Changing a minibinder against an ABM domain-containing protein

The target is an ABM domain-containing protein from Actinomycetes.

Target sequence: MSTSQQIRGTARITIHEGRLEEFRRLAARCVEIVRAEEPGTLEYAFYLDADGTHWLVHERYRDSAAGLEHMDNIGALMEELSQVCTMTGEVCGTPSPELRAALEAGGVTVYEPADSAW

Starting binder sequence: HLTEAERQFYRDRIAHSKRRLAINIQYLERLIRKAIANGLGPEGLKLFLFFKAVWTFFMEYNKMLIRESKEALA

Predicted complex (target, then binder):
């Protein structure tokens, strides 16, 4: 599997006051969908701060089509999540034209590969 | 000429994208019904327009995948 096609993403989440339990239920449903339906999602990991107020999600997709499939699959849950948290994000990689359009429409900044120590 | 594995890939993609298209349409209709029933404030309008764009994008994306997959199988 070529790593040059992989798409990496980070979502940064701030939970609205009093809404942590609902967020956890919705996030668990997202994880279930990824496990059941997304063999192209290589990493989908949630991390939280000490208070559970700020979360990070680290994402990695085999290629742009896998990223689009994920966005399509969880769109309904993202609508529900918008009521309980605010979210920003960025992506690293070289997205296909279709994925780039979706990311730009969602306000997600795309960072292209540059230099690497490795 | 396509291999059998390639033909099966395109048939599976058509079936999957048809299911996704139906789901995208369903959620757009739900979004519109909720807006009509509840009205929109300034933040509600912003979210409505955002998710309307999301569902519309994926409807068009899934239509494109169906079309291109049918062309590949022709």
């Amino acid at each position: 599997m070529s790593t040059s096609q992989q798409i990496r993403g980070t979502a940064r989440i701030t939970i609205h006051e009093g809404r942590l339990e609902e967020f956890r239920r919705l996030a668990a449903r997202c994880v279930e969908i990824v496990r059941a339906e997304e063999p192209g999602t290589l990493e989908y990991a949630f991390y939280l701060d000490a208070d559970g107020t700020h979360w990070l999600v680290h994402e990695r997709y085999r290629d742009s089509a896998a990223g689009l499939e994920h966005m399509d699959n969880i769109g309904a849950l993202m609508e529900e999540l918008s009521q309980v948290c605010t979210m920003t994000g960025e992506v690293c990689g070289t997205p296909s034209p279709e994925l780039r359009a979706a990311l730009e429409a969602g306000g997600v900044t795309v960072y292209e590969p540059a230099d690497s120590a490795w | 000429h396509l291999t059998e594995a390639e033909r099966q890939f395109y048939r599976d993609r058509i079936a999957h994208s048809k299911r996704r298209l139906a789901i995208n349409i369903q959620y757009l209709e739900r979004l519109i019904r909720k807006a009509i029933a509840n009205g929109l404030g300034p933040e509600g309008l912003k979210l409505f327009l955002f998710f309307k764009a999301v569902w519309t994008f994926f409807m068009e994306y899934n239509k494109m995948l169906i079309r291109e997959s049918k062309e590949a199988l022709a």

All structures and effects described here are model-based predictions, and none has been checked by experiment.

The first round changes F to L at position 51, in the binder's second helix, and is predicted to be neutral. F51 lies against the target's M78, E79 and S82, and the smaller leucine still reaches M78 and E79. Nearby, binder K34 gains a salt bridge to target E79, while binder W55 trades its contact with A76 for a hydrogen bond to the backbone of G75. An aromatic ring seems dispensable here. The starting design remains the incumbent, the best design so far.

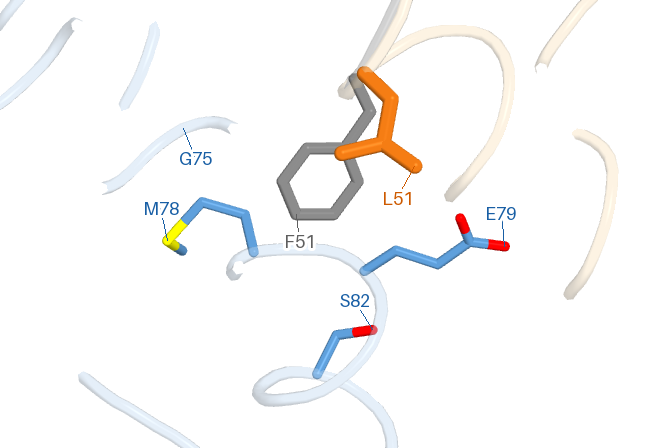
F to L at position 51, with the old side chain in gray, the new one in orange and target G75, M78, E79 and S82 in blue. Dashes in these pictures mark polar contacts in a single prediction; only those that persist from model to model count as bonds in the text.

Round two changes Y to D at position 61, and predicted affinity is much lower. The tyrosine, on the second helix, rests on target L68 and E98; with aspartate, the binder has no reliable placement. A short, charged side chain probably covers the leucine poorly and may also repel the glutamate. The change is dropped.

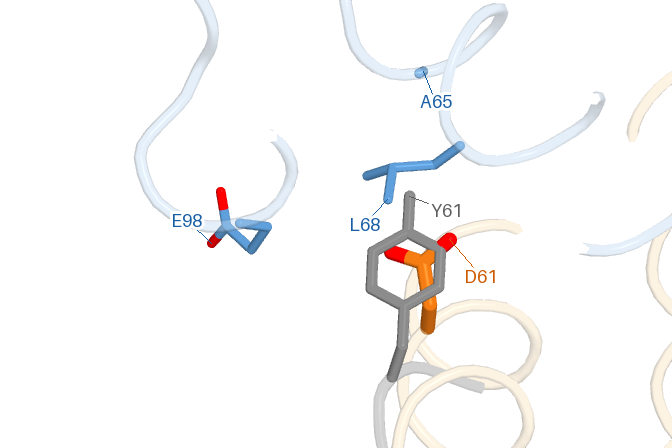
Y to D at position 61, with target A65, L68 and E98.

With L to Q at position 47, predicted binding is essentially unchanged. Both side chains only graze target S82 and Q83, so this part of the second helix appears to have little nonpolar contact to lose. The incumbent stays.

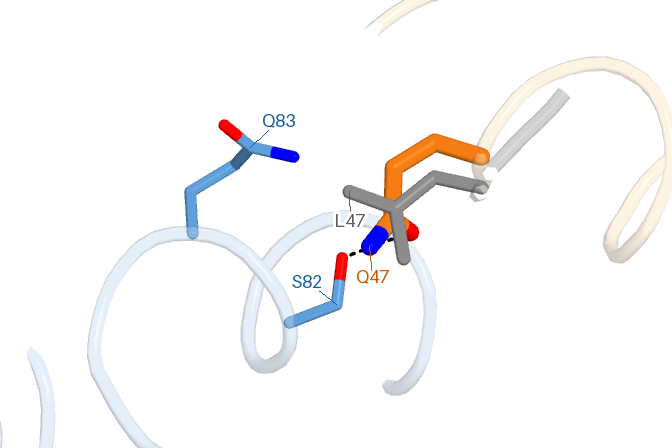
L to Q at position 47, with target S82 and Q83.

Next comes Y to W at position 27, in the first helix, which ranks about level with the incumbent. Either ring sits against target A76. Binder K34 and W55 both pick up contact with target E79, but neither this nor the larger ring brings a clear benefit, and tyrosine is retained.

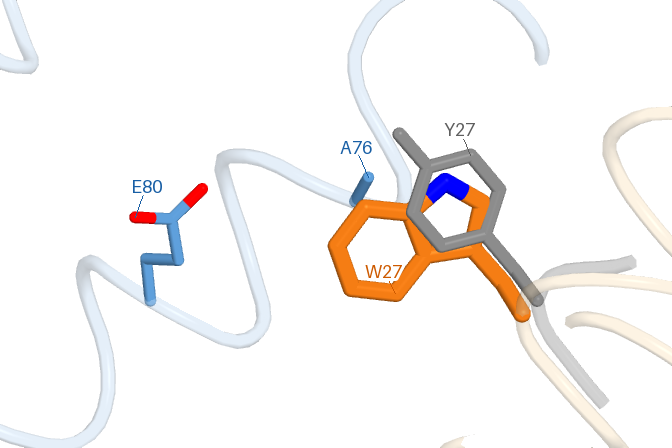
Y to W at position 27, with target A76 and E80.

In round five, F to S at position 58 is predicted to be strongly deleterious. From the second helix, the phenylalanine spans target L68, M71 and D72, whereas serine reaches only D72. The binder shifts, and its Y61 also loses L68. New contacts from binder K34, F50 and A53 to target E79, M78 and A102, respectively, do not compensate. The likely cost is leaving the hydrophobic L68 and M71 poorly covered, and F58 stays.

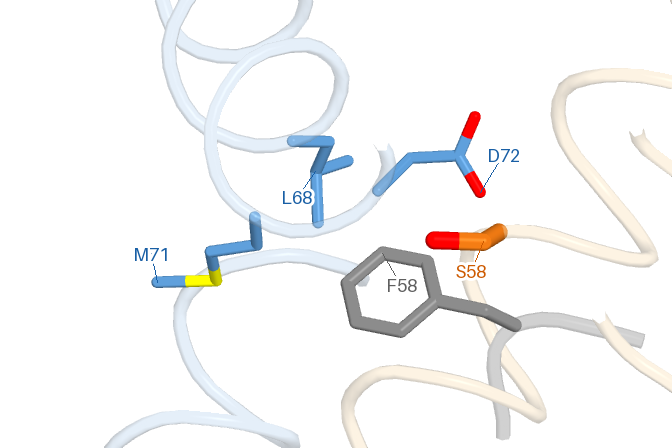
F to S at position 58, with target L68, M71 and D72.

Round six combines R to A at position 20 with F to T at position 57, and the pair ranks far worse. R20, on the first helix, lies along target D72, forming a salt bridge with its side chain and a hydrogen bond with its backbone. F57, on the second, packs against target L68 and A102. The variant has no dependable binding arrangement. Either loss could be responsible, and neither change is kept.

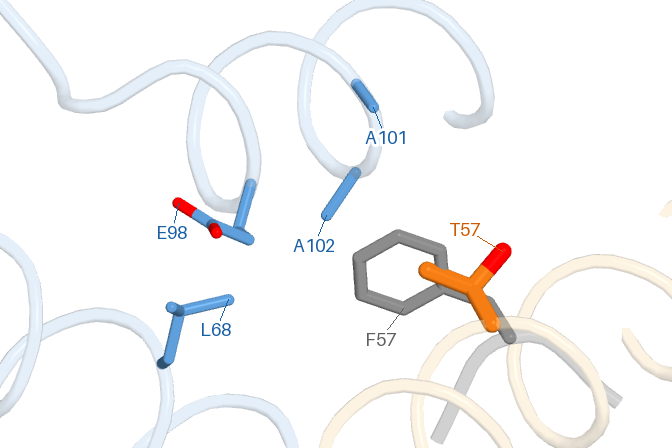
F to T at position 57, with target L68, E98, A101 and A102.

Changing F to K at position 57, by itself, also leaves predicted binding greatly reduced. The binder cannot be placed with confidence once a flexible, charged chain replaces the ring over target L68 and A102. This suggests that the patch needs a substantial hydrophobic partner, which would fit the threonine result as well. F57 is retained.

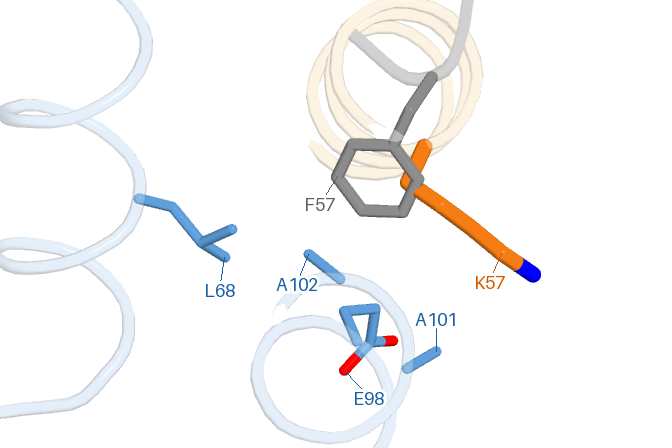
F to K at position 57, with target L68, E98, A101 and A102.

Round eight pairs L to K at position 47 with Y to V at position 61, and predicted affinity is higher. K47 makes no lasting contact, where leucine brushed target S82 and Q83. V61 keeps target L68 but gives up E98. The binder also settles differently: its F9 now meets the target's loop residues P39, G40 and R62, while its Y27, F51 and W55 lose A76, M78 and G75, respectively.

Unlike aspartate, valine preserves a nonpolar surface against L68, and its small size may permit the shift. Because the changes arrive together, however, neither can be given the credit. Both are carried forward in the new incumbent.

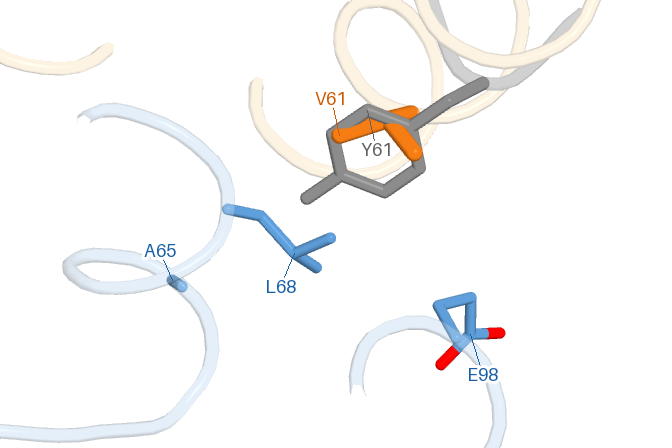
Y to V at position 61, with target A65, L68 and E98.

The ninth round, G to D at position 44 with A to S at position 53, is predicted to be neutral. Neither of these second-helix positions engages the target consistently, before or after, which probably explains why the added polarity is tolerated. The incumbent is unchanged.

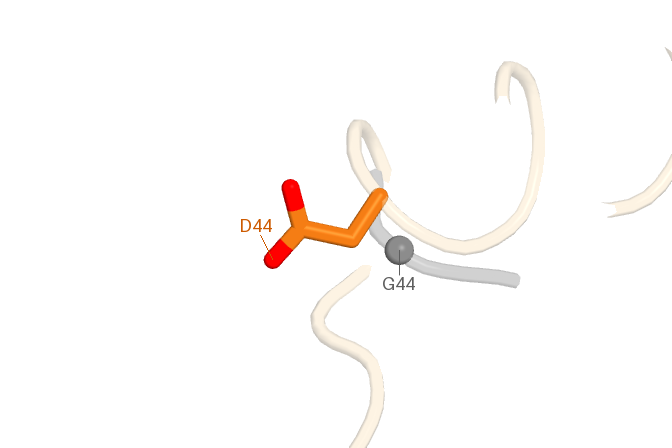
G to D at position 44, with no target residue near enough to be drawn.

For L to E at position 65, predicted affinity is far lower. The leucine, late in the second helix, sits against target A65 and E69, and the glutamate variant yields no trustworthy complex. It plausibly loses nonpolar packing while bringing a negative charge next to E69. Leucine stays.

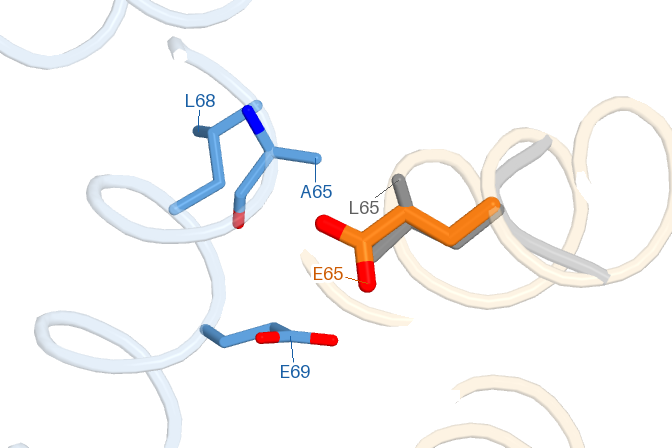
L to E at position 65, overlaid on the incumbent's pose, with target A65, L68 and E69.

Round eleven changes R to Q at position 13 and ranks much worse. From the first helix, the arginine forms salt bridges with target D63 and E69. Glutamine can form hydrogen bonds but is shorter and uncharged, and with it the binder's position becomes uncertain. This acidic pair appears to need a positive partner, so R13 is kept.

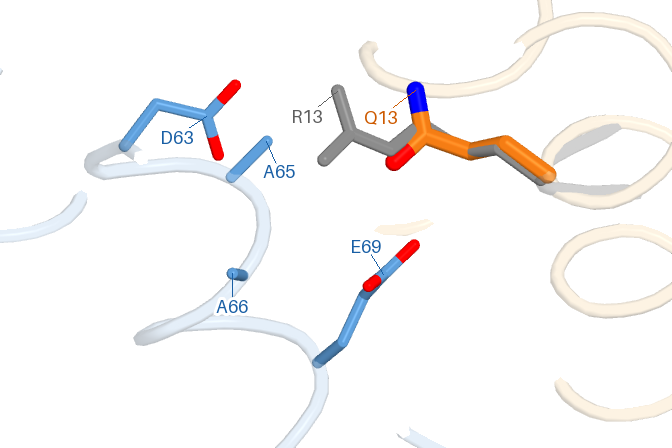
R to Q at position 13, overlaid on the incumbent's pose, with target D63, A65, A66 and E69.

With M to K at position 64, in the second helix, predicted binding is sharply reduced. Methionine lies against target E98; lysine keeps that contact and adds a salt bridge, and binder F57 gains contact with E98 too. These contacts do not explain the outcome. One possibility is that partly burying the charge costs more than the pairing returns. The change is discarded.

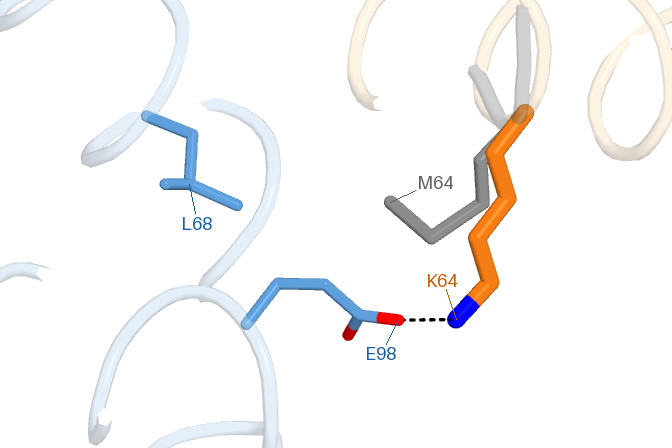
M to K at position 64, with target L68 and E98.

Round thirteen makes R to K at position 20 and F to L at position 58, which together are predicted to be highly deleterious. In the incumbent, R20 grips target D72, and F58 covers M71 and D72. The variant has no well-defined pose, although both changes look conservative. Lysine lacks arginine's broad hydrogen-bonding group and leucine lacks the flat ring, but their effects cannot be separated. Neither is adopted.

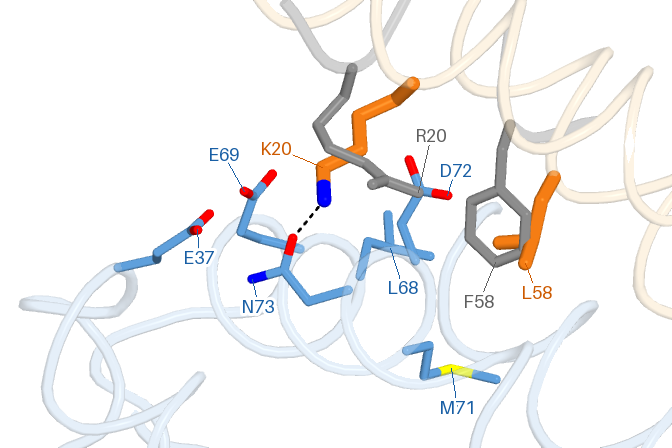
R to K at position 20 and F to L at position 58, with target E37, L68, E69, M71, D72 and N73.

Changing E to G at position 6 leaves predicted binding about the same. This site, early in the first helix, has no persistent target contact with either residue, so removing the side chain seems to cost little. The incumbent stands.

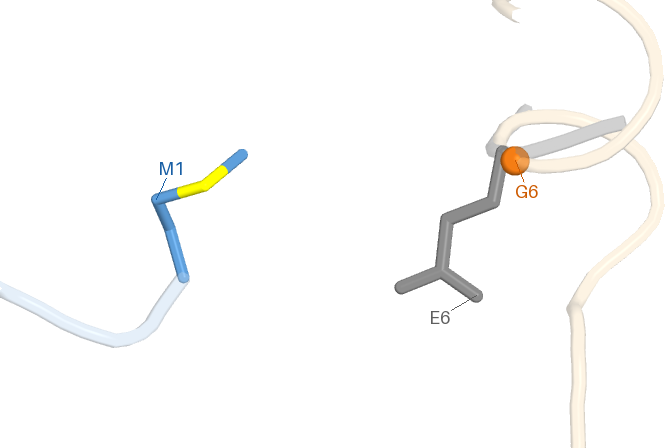
E to G at position 6, with target M1.

Round fifteen tries R to A at position 20 alone, and it ranks far worse. Alanine can supply none of arginine's salt bridge, backbone hydrogen bond or packing at target D72, and no convincing pose remains. Losing R20 is therefore damaging by itself in this design, and may have contributed to both paired results involving it. Arginine stays.

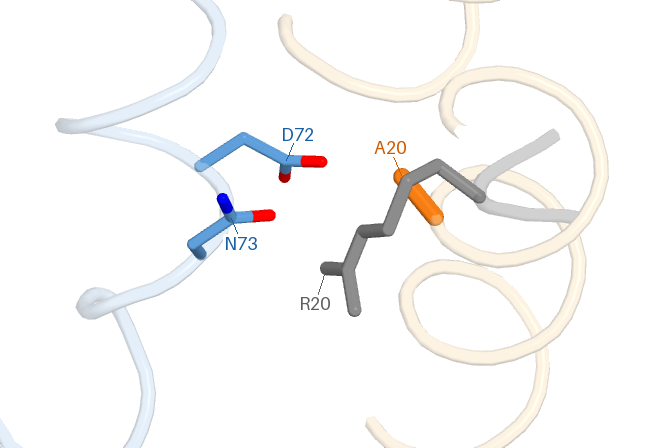
R to A at position 20, with target D72 and N73.

In round sixteen, W to Y at position 55 is predicted to be beneficial. In the shifted pose, neither ring at this second-helix position makes sustained contact with the target, so the contacts offer no explanation. An indirect effect on the binder's own packing is possible. The tyrosine is carried forward.

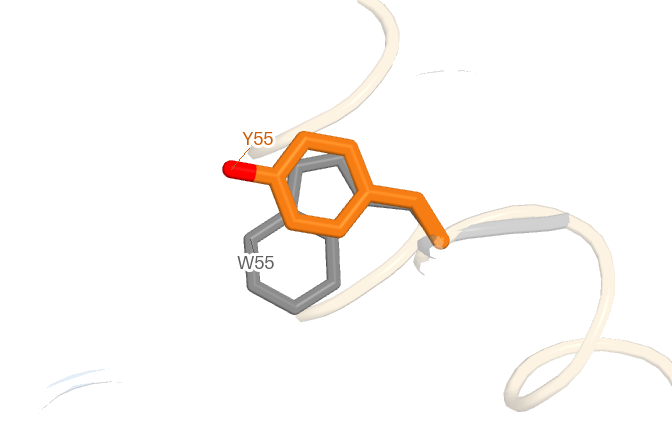
W to Y at position 55, with no target residue near enough to be drawn.

The best design overall carries L to K at position 47, W to Y at position 55 and Y to V at position 61. It ranks far better than the start, and its interface is predicted with confidence.

Final binder sequence: HLTEAERQFYRDRIAHSKRRLAINIQYLERLIRKAIANGLGPEGLKKFLFFKAVYTFFMEVNKMLIRESKEALA

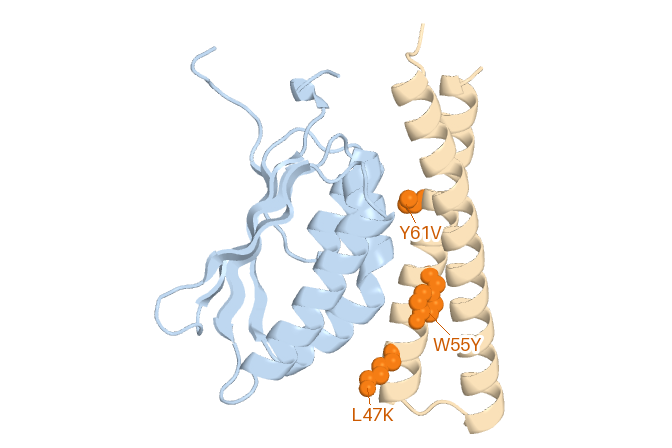
The final complex, with the target in pale blue, the binder in pale orange and the side chains that differ from the start as orange spheres.

Against this target, the predictions favor a binder that pairs arginines with acidic residues and covers the neighboring hydrophobic surface. On the first helix, that means R13 for target D63 and E69, and R20 for target D72. Binder N24 and N62 also hydrogen-bond to D72, H16 meets E37 and N73, and F9 rests on P39, G40 and R62, though these four positions are not varied here.

On the second helix, the predictions favor phenylalanines at 57 and 58, covering target L68, A102 and M71. Beside them belong nonpolar side chains: V61 against L68, M64 against E98, and L65 against A65 and E69. Binder positions 6, 44, 47 and 53 appear tolerant of the changes tried. What the predictions disfavor is removing either arginine, putting a small polar residue at 58, or placing charge at 57, 61, 64 or 65, even where it could form a salt bridge.